Student: The target is an SRR1-like domain-containing protein from Aureobasidium, and the binder is a small designed protein.
Target sequence: MPTTISSWVEAQRASQEKWQKDPLEKEENFLIHSAFEQLLNNQLSASSTASRINEIVSPRLISGLRASVGSIWGLFADATKHFEINGTDGMTYDEWHSQEEELLNATVLVATLMQRGGSFRIGMMYHAHDAFNEIELPFDDEREMADEWKMYIPPAEAWMSIAGEKLFGLCFDKSVIHSAEPHERIRKAFNADRWALWKQRFAELAEQEDIDERCRGLARKAVEKMRGIEQRVQL
Starting binder sequence: RRRRMSAKGIALFLEIIFDSFLDEIDDDGDGSIDPDELKKELKEYVDEIKKGASPLVAKILDKAVDLHTEIIKQFLEEEKKKA

Structure prediction before any mutation:
């Protein structure tokens, strides 16, 4: 098991060479991994690393920027997971890959940061909207299988339980939005109709017999939280 | 008992934060993003997270912020040259 940046990067590069067949993509990956290694070993500045990566990928549009940042962020996320696991008590790599648990833990932290305040609120609002999107979509047989609701209900409930007051403000209090906002996308994502839809969806999920009792209980808790927020504002 | 945030949770949190900034750029273009302010804000969040991380993980998080903000900065500077 790799214990240094250089040994870990070599293992990642060797693993990718097994499935990567395009010679240009092989060279691109090699160069990116080399720049990543040099940056983490303090052999290359962040500015020089960014320049080298931009030359490799040649992004000219915002979609190209997203691809460049997304690819390299994957390496940072994987390195963080690897070296933190090697420093933690006995958890296996497989125990760390529970997608439901990972998403819920990250959601709790992001919602806590949004409720606390800060300069990152626009991006966090879209993350909350994505969580609610998963529960507000029309019912269909594939989306309403019990296993899928274990992925989607707990994060949406966590958003409402932790940051419900801020979310209510976004939906109903125009004074929360600064002069640099709102964008049309934000007004479509957070408004009175959306709040009402989310409350209705949680209520429906709380009564859905195909959903396990833990998830039904979380949906019920979300409805109770939303109703409590509404009552406080009316008084 | 309060659950400790795992290394997987920290990595996923950072991914979500950086995706959130990319979404903000997509909505505003280059007019509302100041790369130096972005770096400052991200360093403040990373500084709190680093208190619970090993020295190696703390370095990885710092370098992630440095590189991604610099990529964004160089992209925005290049877009200004085209105008």
């Amino acid at each position: 098991m790799p214990t240094t940046i250089s040994s870990w990067v070599e293992a990642q590069r060797a693993s990718q060479e097994k499935w990567q067949k395009d010679p240009l993509e092989k060279e691109e990956n090699f160069l990116i991994h080399s720049a990543f290694e040099q940056l983490l070993n303090n052999q290359l500045s962040a500015s020089s690393t960014a320049s080298r990566i931009n030359e490799i990928v040649s992004p000219r549009l915002i979609s190209g920027l997203r691809a460049s940042v997304g690819s390299i962020w994957g390496l940072f996320a994987d390195a963080t997971k690897h070296f933190e696991i090697n420093g933690t008590d006995g958890m296996t790599y497989d125990e760390w890959h529970s997608q439901e648990e990972e998403l819920l833990n990250a959601t709790v932290l992001v919602a806590t940061l949004m409720q606390r305040g800060g300069s990152f609120r626009i991006g966090m609002m879209y993350h909350a909207h994505d969580a609610f999107n998963e529960i507000e979509l029309p019912f269909d047989d594939e989306r309403e299988m019990a296993d899928e609701w274990k992925m989607y209900i707990p994060p949406a409930e966590a958003w409402m339980s932790i940051a419900g007051e801020k979310l209510f403000g976004l939906c109903f209090d125009k004074s929360v939005i600064h002069s640099a906002e709102p964008h049309e996308r934000i007004r479509k994502a957070f408004n009175a109709d959306r709040w009402a839809l989310w409350k209705q969806r949680f209520a429906e999920l709380a009564e859905q017999e195909d959903i396990d009792e833990r998830c039904r209980g979380l949906a019920r808790k979300a409805v109770e939280k939303m109703r409590g927020i509404e009552q406080r504002v009316q008084l | 008992r309060r659950r400790r945030m795992s290394a997987k949770g920290i990595a996923l949190f950072l991914e979500i934060i950086f995706d959130s900034f990319l979404d903000e750029i997509d909505d505003d273009g280059d007019g509302s993003i100041d790369p130096d302010e972005l770096k400052k804000e991200l360093k403040e969040y990373v500084d709190e997270i680093k208190k619970g991380a090993s020295p190696l993980v703390a370095k990885i998080l710092d370098k992630a912020v440095d590189l991604h903000t610099e990529i964004i900065k160089q992209f925005l500077e290049e877009e200004k040259k085209k105008a």

Tutor: None of the binders discussed here has been made or assayed; the structures and the effects on binding are all computed.

Student: The first candidate is Asp23Tyr/Glu24Ser, in the binder's helix 1. Asp23 forms a salt bridge with target Arg66, and Glu24 packs against target Ile122. How does it compare with the start?

Tutor: It ranks about level, so the start remains the running best. Tyr23 now lies against target Ile122 and Tyr126, while Ser24 hardly reaches Arg121. The pose shifts, and binder Asp27 loses its salt bridge with target Arg185. Perhaps the new aromatic contacts offset the lost charge pairing.

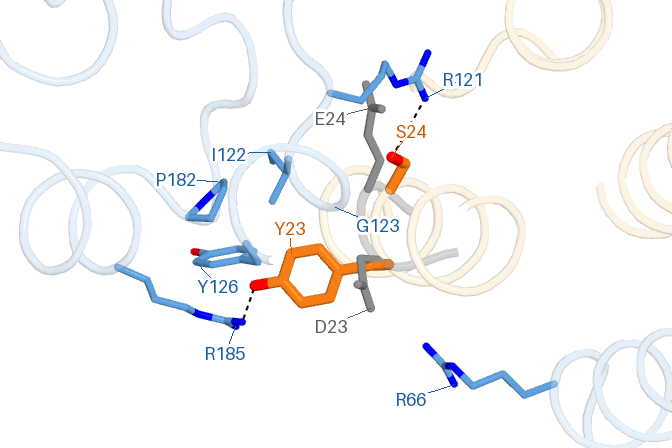
Close-up of Asp23Tyr/Glu24Ser, with the old side chains in gray, the new ones in orange and target residues including Arg66, Ile122 and Tyr126 in blue. In every panel, a dashed line is a polar contact in that particular model; the text follows the consensus of the predictions, so the two can differ.

Student: Next is Arg3Gln/Leu67Asp. Binder Arg3, in the leading loop, only grazes target Asn105. Leu67, in helix 3, packs against target Leu39, Thr49, Ala50, Ile53 and Phe76.

Tutor: This one underperforms in silico by a large margin and is dropped. The model no longer settles on a trustworthy pose, so there are no new contacts to read. A charged Asp among mostly apolar neighbors is the likelier culprit, since Arg3 had little contact to lose, but no candidate tests the two edits apart.

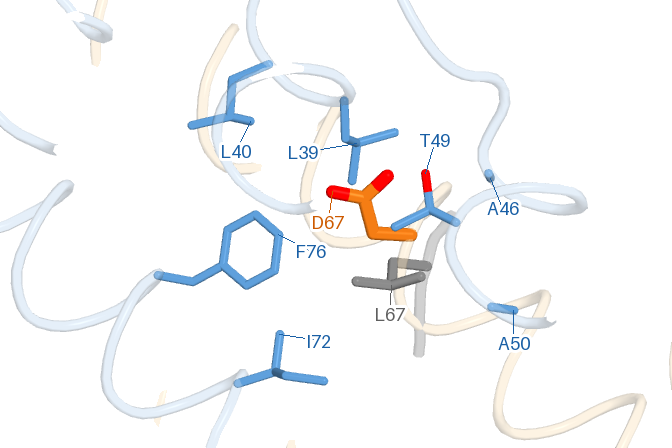
Close-up of Leu67Asp laid onto the earlier design's pose, with target Leu39, Thr49, Ala50 and Phe76 among the residues drawn.

Student: Now Ala11Leu/Leu22Tyr, both in helix 1. Ala11 packs against target Ala77, and Leu22 against target Arg66.

Tutor: The pair is computed to be favorable, and both edits carry forward in the new running best. Leu11 reaches target Trp73, Phe76 and Thr80, and Tyr22 lies against target Leu65 and Val69. Larger side chains probably cover more apolar surface here, though the gain can't be divided between them.

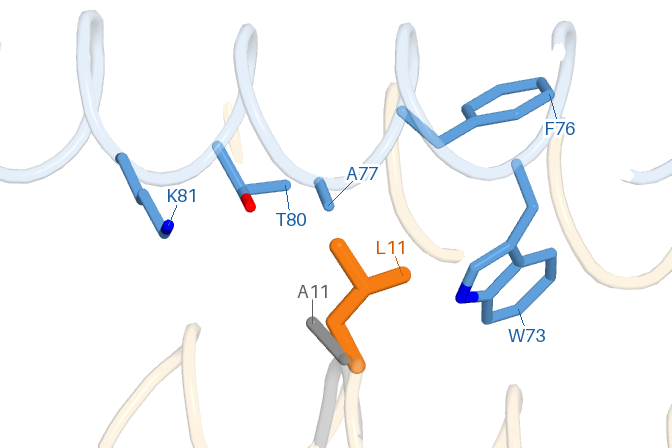
Close-up of Ala11Leu beside target Trp73, Phe76, Ala77 and Thr80.

Student: On that background comes Gly9Glu/Phe21Tyr, again in helix 1. Gly9 just brushes target Glu102 and Ala106, while Phe21 packs against target Arg121 and Met124.

Tutor: Predicted affinity rises, and both edits are kept. Glu9 packs against target Glu102 and Asn105 and hydrogen-bonds to Asn105. Tyr21 has no steady contact with the target. Elsewhere, binder Asp26 gains a hydrogen bond to the backbone of target Leu65. The new polar contacts may help, but the contacts don't settle which edit matters.

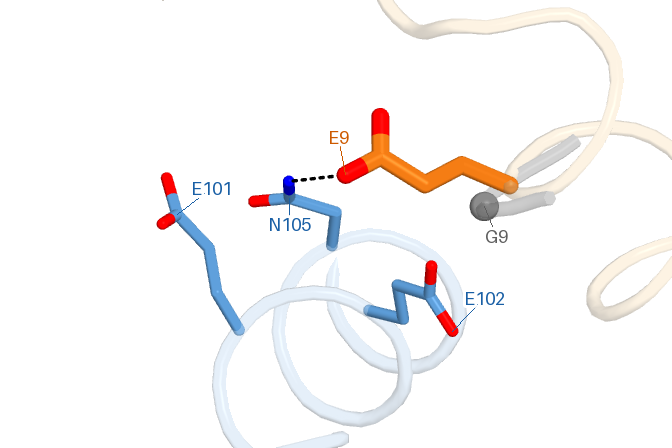
Close-up of Gly9Glu near target Glu101, Glu102 and Asn105.

Student: What about Glu9Asp/Lys63Leu? Glu9 has the contacts you just described. Lys63, in helix 3, packs against target Leu39 and Leu40 and hydrogen-bonds to target Asn42.

Tutor: There is no real change in rank, so the running best stands. Asp9 hydrogen-bonds to target His97 and Asn105 but no longer packs against Glu102. Leu63 keeps Leu39 and Leu40 and gives up the bond to Asn42. Asp keeps the acidic character at position 9, and Leu still suits the two target leucines, which may be why little moves.

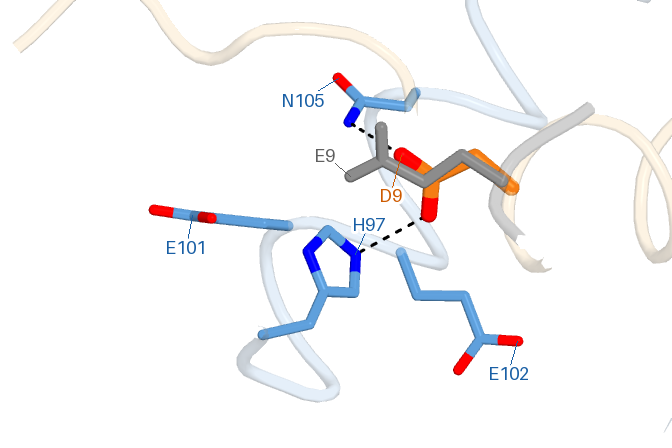
Close-up of Glu9Asp with target His97, Glu102 and Asn105.

Student: Ala7Leu/Ile16Val, in helix 1: Ala7's backbone hydrogen-bonds to target Glu84, and Ile16 packs against target Val110 and His127.

Tutor: Again it comes out about even, and neither edit is carried on. Leu7 swaps the backbone bond for packing against target Thr80, Glu84 and Trp96. Val16 touches the same two residues as Ile16, as one might expect from a similar apolar side chain.

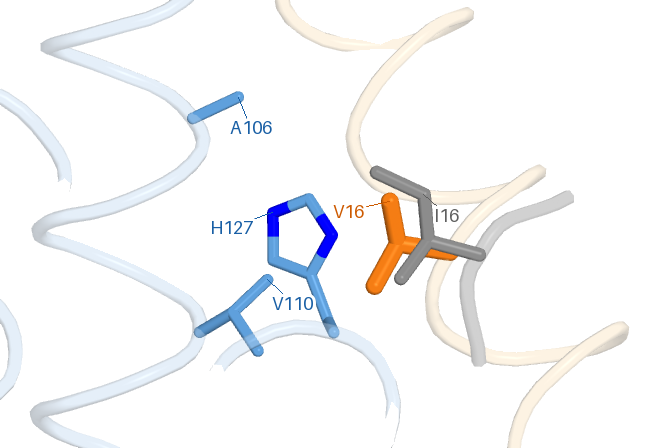
Close-up of Ile16Val against target Ala106, Val110 and His127.

Student: The next candidate is Glu24Asn/Leu42Met. Glu24, in helix 1, packs against target Ile122; Leu42, in helix 2, packs against target Phe120.

Tutor: A predicted loss, so the running best is unchanged. Asn24 merely grazes target Ile122 and His183, and Met42 has no steady contact. Binder Asp26 also loses its hydrogen bond to the backbone of Leu65. Weaker contact at both edited positions fits the drop, without saying which counts more.

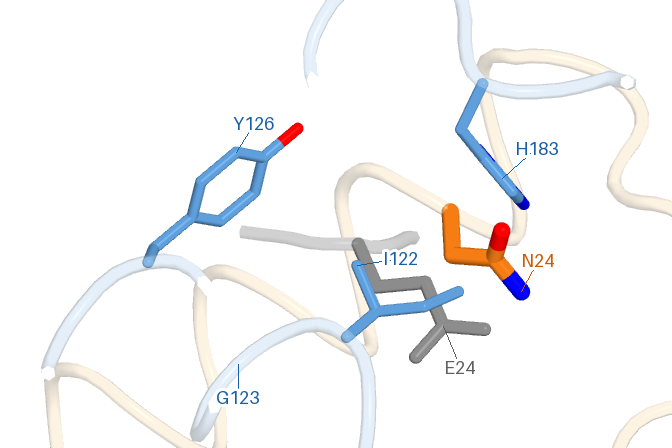
Close-up of Glu24Asn near target Ile122, Gly123, Tyr126 and His183.

Student: Then Arg2Glu/Glu37Leu. Arg2 is in the leading loop and Glu37 in helix 2, and neither has a steady contact with the target.

Tutor: It ranks about the same and is set aside. Glu2 still touches nothing steadily, while Leu37 now packs against target Ser119. One apolar side chain against a small polar residue may simply add little.

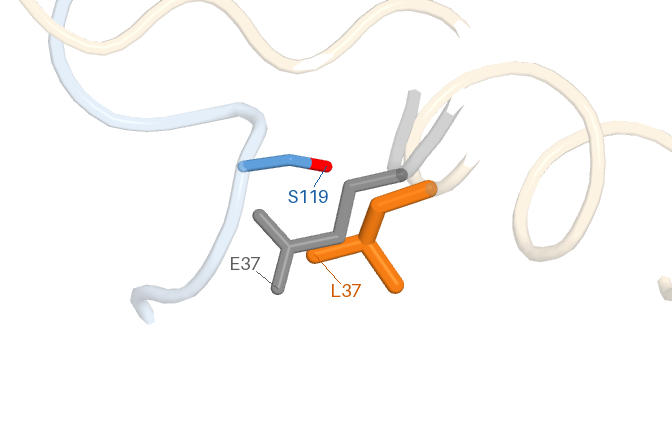
Close-up of Glu37Leu beside target Ser119.

Student: Asp26Phe/Gln74Leu pairs helix 1 with helix 3. Asp26 packs against target Gly64 and Leu65 and hydrogen-bonds to the backbone of Leu65 and Arg66. Gln74 hydrogen-bonds to target Ser47 and Ser51, including their backbones, and packs against Ala50.

Tutor: Surprisingly little happens: the rank is about equal, and the running best remains. Phe26 packs against target Arg66, and Leu74 keeps only Ala50. All those hydrogen bonds vanish, so they may be worth less than they look, or new packing may compensate, such as binder Phe75 against target Val69.

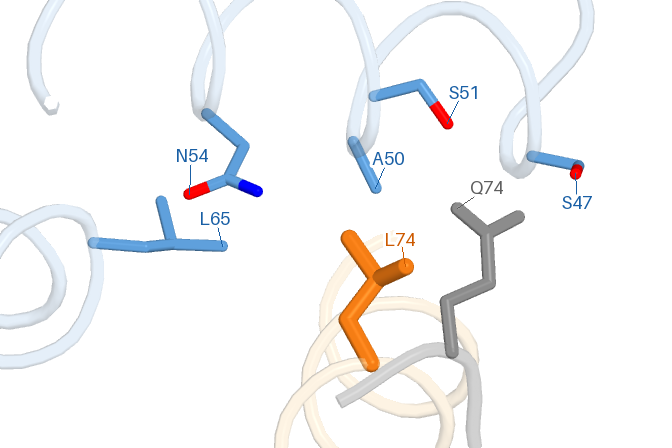
Close-up of Gln74Leu with target Ser47, Ala50 and Ser51.

Student: Next, Glu9Gly/Glu41Phe. Glu9 packs against target Glu102 and Asn105 and hydrogen-bonds to Asn105. Glu41, in helix 2, packs against target Leu113 and Phe120.

Tutor: This is another near tie, and it isn't adopted. Gly9 only grazes target Glu102 and Ala106, and Phe41 keeps Leu113 but not Phe120. So Glu9's contacts can go without a net computed cost, at least alongside Phe41. Whether Phe41 makes up for them is unresolved.

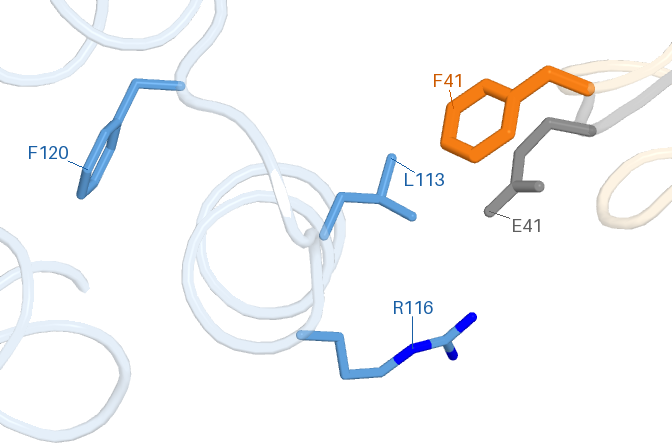
Close-up of Glu41Phe near target Leu113, Arg116 and Phe120.

Student: Ile10Ser/Lys63Met: Ile10, in helix 1, barely meets target Leu109. Lys63 packs against target Leu39 and Leu40 and hydrogen-bonds to Asn42.

Tutor: It ranks worse and is discarded. Ser10 has no steady contact. Met63 touches more of the target than Lys did, namely Phe36, Leu39, Ala46, Thr49, Ala50 and Phe76, but loses Asn42. The added apolar contacts don't explain the drop, and losing the Asn42 bond can't be the whole story, because Leu63 lost it too and held level.

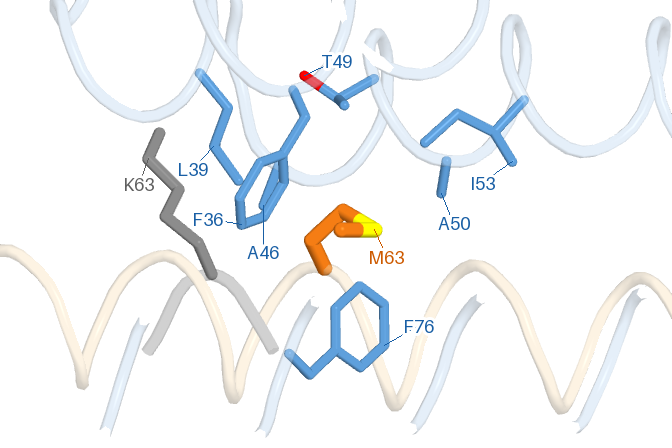
Close-up of Lys63Met with target Phe36, Leu39, Thr49, Ala50 and Phe76.

Student: How about Phe18Trp/Glu41Gln? Phe18, in helix 1, packs against target Trp73, and Glu41 packs against target Leu113 and Phe120.

Tutor: Computed to be unfavorable, so both edits are dropped. Trp18 leaves target Trp73 for Leu65, Arg66 and Val69, and Gln41 keeps only Phe120. The larger Trp may fit poorly where Phe sat, but Gln41 could share the blame.

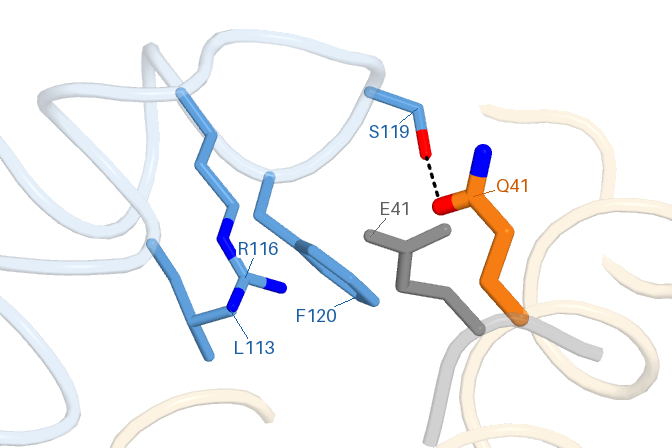
Close-up of Glu41Gln near target Leu113, Ser119 and Phe120.

Student: Ser32Thr/Glu70Tyr comes next. Ser32 is in a loop with no steady target contact; Glu70, in helix 3, packs against target Ala46 and Ser47.

Tutor: Predicted affinity falls sharply, and the running best stays put. Thr32 still has no steady contact, and Tyr70 packs against the same Ala46 and Ser47. The listed contacts don't account for so large a drop. Tyr70, the edit at the interface, is the natural suspect, but that is unproven.

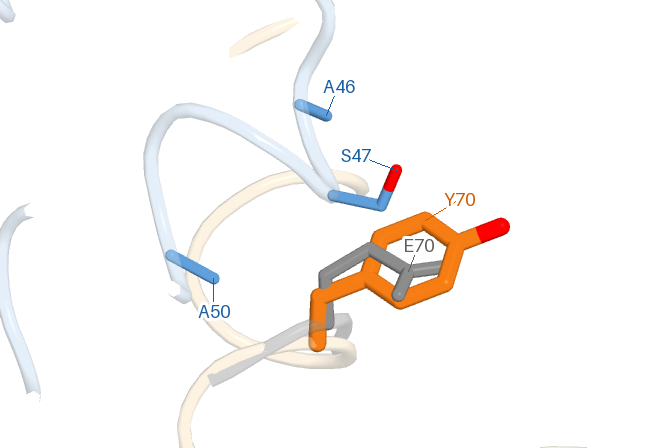
Close-up of Glu70Tyr against target Ala46, Ser47 and Ala50.

Student: Glu9Leu/Leu38Phe: Glu9 packs against target Glu102 and Asn105 with a hydrogen bond to Asn105, and Leu38, in helix 2, packs against target Phe120.

Tutor: The candidate ranks worse and goes no further. Leu9 packs only against target Ala106, Phe38 has no steady contact, and the pose shifts. An apolar Leu can't replace the hydrogen bond to Asn105, but Gly9 couldn't either and held level, so the lost Phe120 contact or the shift may matter as much.

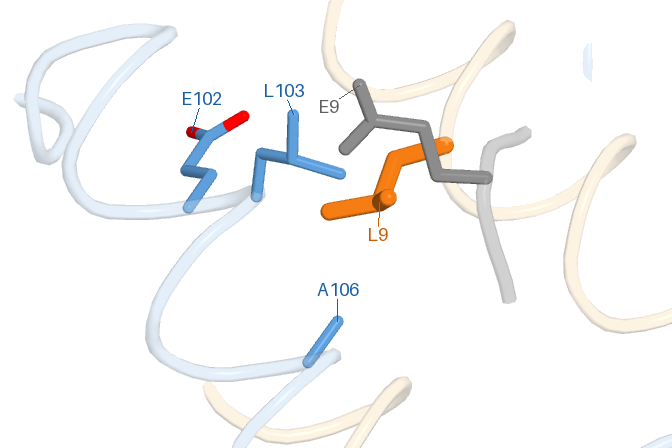
Close-up of Glu9Leu, the old binder laid onto the new pose, with target Glu102, Leu103 and Ala106.

Student: Tyr22Leu/Asp26Ala returns position 22 to its starting residue. Tyr22 packs against target Leu65, Arg66 and Val69. Asp26 packs against Gly64 and Leu65 and hydrogen-bonds to the backbone of Leu65 and Arg66.

Tutor: It outperforms the running best in silico and replaces it, with both edits carried forward. Leu22 packs only against target Val69, and Ala26 has no steady contact. Binder Leu11 adds target Trp96, and Tyr21 now packs against Met124. Fewer direct contacts make the gain hard to explain; Asp26's hydrogen bonds, at least, seem dispensable in this pairing.

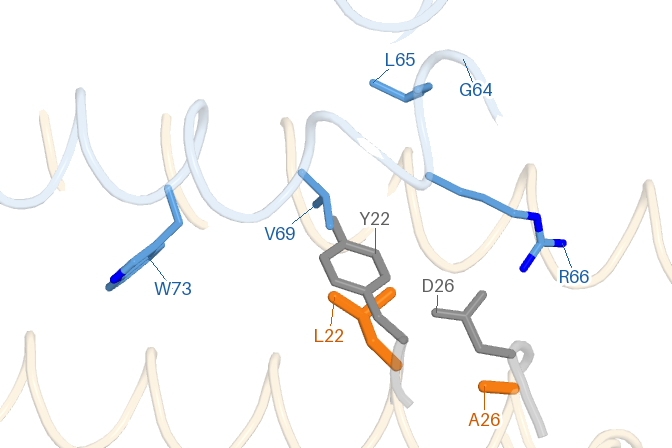
Close-up of Tyr22Leu/Asp26Ala near target Gly64, Leu65, Arg66, Val69 and Trp73.

Student: From there, Leu11Val/Glu37Leu. Leu11 packs against target Trp73, Ala77, Thr80 and Trp96, and Glu37 barely touches target Ser119.

Tutor: A predicted loss, and neither edit is kept. Val11 holds on to Trp73, Ala77 and Thr80 but no longer reaches Trp96; Leu37 still barely touches Ser119. The shorter Val probably fills the site less well. Glu37Leu was also part of an earlier near tie, which points toward position 11 without proving it.

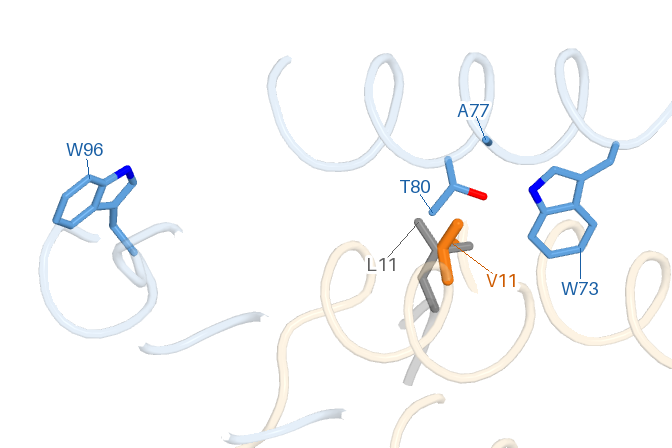
Close-up of Leu11Val with target Trp73, Ala77, Thr80 and Trp96.

Student: Ile71Leu/Glu79Ile, both in helix 3: Ile71 packs against target Leu65 and Val69, and Glu79 forms a salt bridge with target Arg66.

Tutor: This pair underperforms and is rejected. Leu71 packs against target Ala50, Ile53 and Val69, while Ile79 has no steady contact. An apolar Ile can't pair with Arg66's charge, which plausibly costs something, though the change at position 71 may contribute.

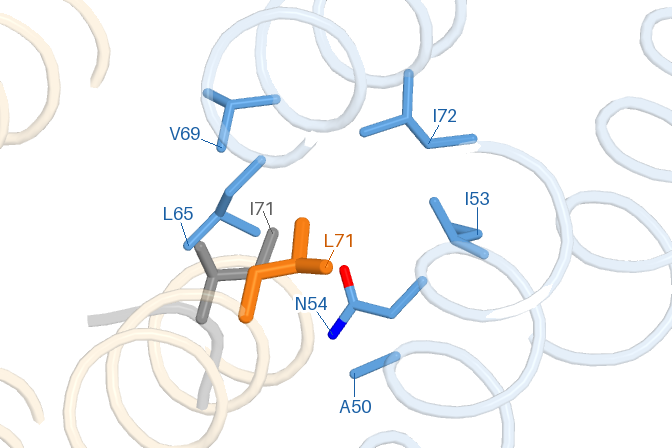
Close-up of Ile71Leu among target Ala50, Ile53, Leu65 and Val69.

Student: And Lys63Val/Ile71Val? Lys63 packs against target Leu39 and Leu40 and hydrogen-bonds to Asn42; Ile71 packs against Leu65 and Val69.

Tutor: It ranks worse, so the running best holds. Val63 packs against target Leu39, Ala46, Thr49, Ala50 and Phe76, and Val71 moves to Asn54 and Val57. The pose shifts too. Smaller Val may not hold Ile71's place, but the shift blurs the cause.

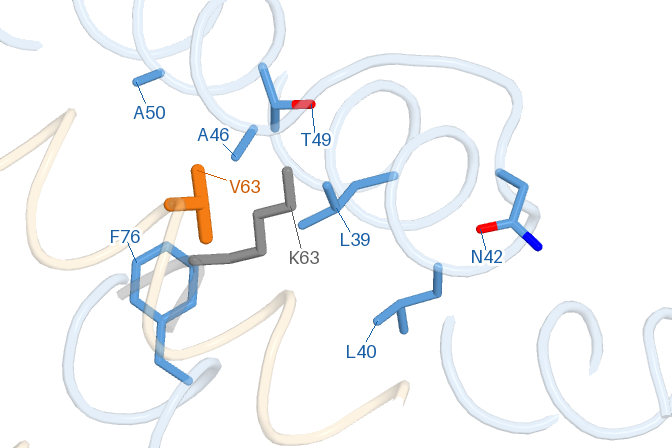
Close-up of Lys63Val with target Leu39, Asn42, Ala46, Thr49 and Phe76.

Student: Which design is best overall, then?

Tutor: The one carrying Gly9Glu, Ala11Leu, Phe21Tyr and Asp26Ala, with Leu22 back as it began. It ranks far better than the start, and its predicted interface is confident.
Final binder sequence: RRRRMSAKEILLFLEIIFDSYLDEIADDGDGSIDPDELKKELKEYVDEIKKGASPLVAKILDKAVDLHTEIIKQFLEEEKKKA

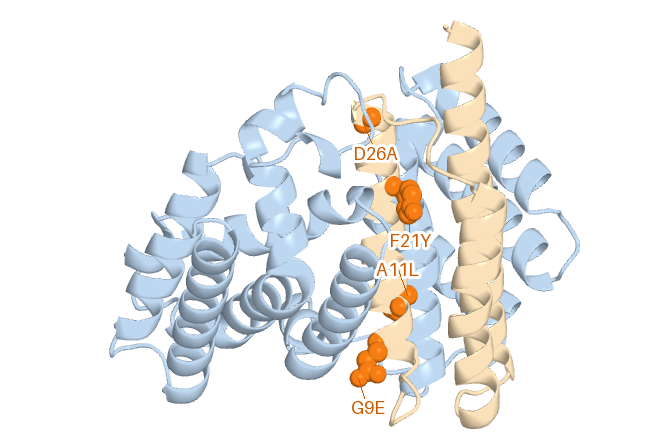
The whole final complex, with the target in pale blue, the binder in pale orange and the side chains that differ from the start as orange spheres.

Student: What does this target want from a binder?

Tutor: The predictions favor two helices presenting apolar side chains. On helix 1, position 11 appears to want a Leu, large enough to reach target Trp73, Ala77, Thr80 and Trp96; Ala and Val both sit on the lower-ranked side of their comparisons. Phe18 is best left against Trp73, and position 16 accepts Ile or Val. Position 22 is less clear, since both Tyr and Leu arrive in pairs that gain.

On helix 3, position 67 should stay apolar against target Leu39, Thr49, Ala50 and Phe76, and a charge there is the thing to avoid. Ile71 looks better kept than changed to Leu or Val. At position 63, Lys is a sound choice and Leu is tolerated, while Met and Val appear only in losing pairs. Glu70 is safer than Tyr.

Polar groups belong at the edges. Glu79 can pair with target Arg66, and Asp27 with target Arg185, though no candidate edits Asp27 itself. At position 9, Glu, Asp and even Gly hold up, while Leu appears only in a loss. Position 26 doesn't seem to need its Asp. On helix 2, Leu38 and Leu42 are worth keeping against target Phe120. Since every candidate changes two residues at once, these remain leanings, not rules.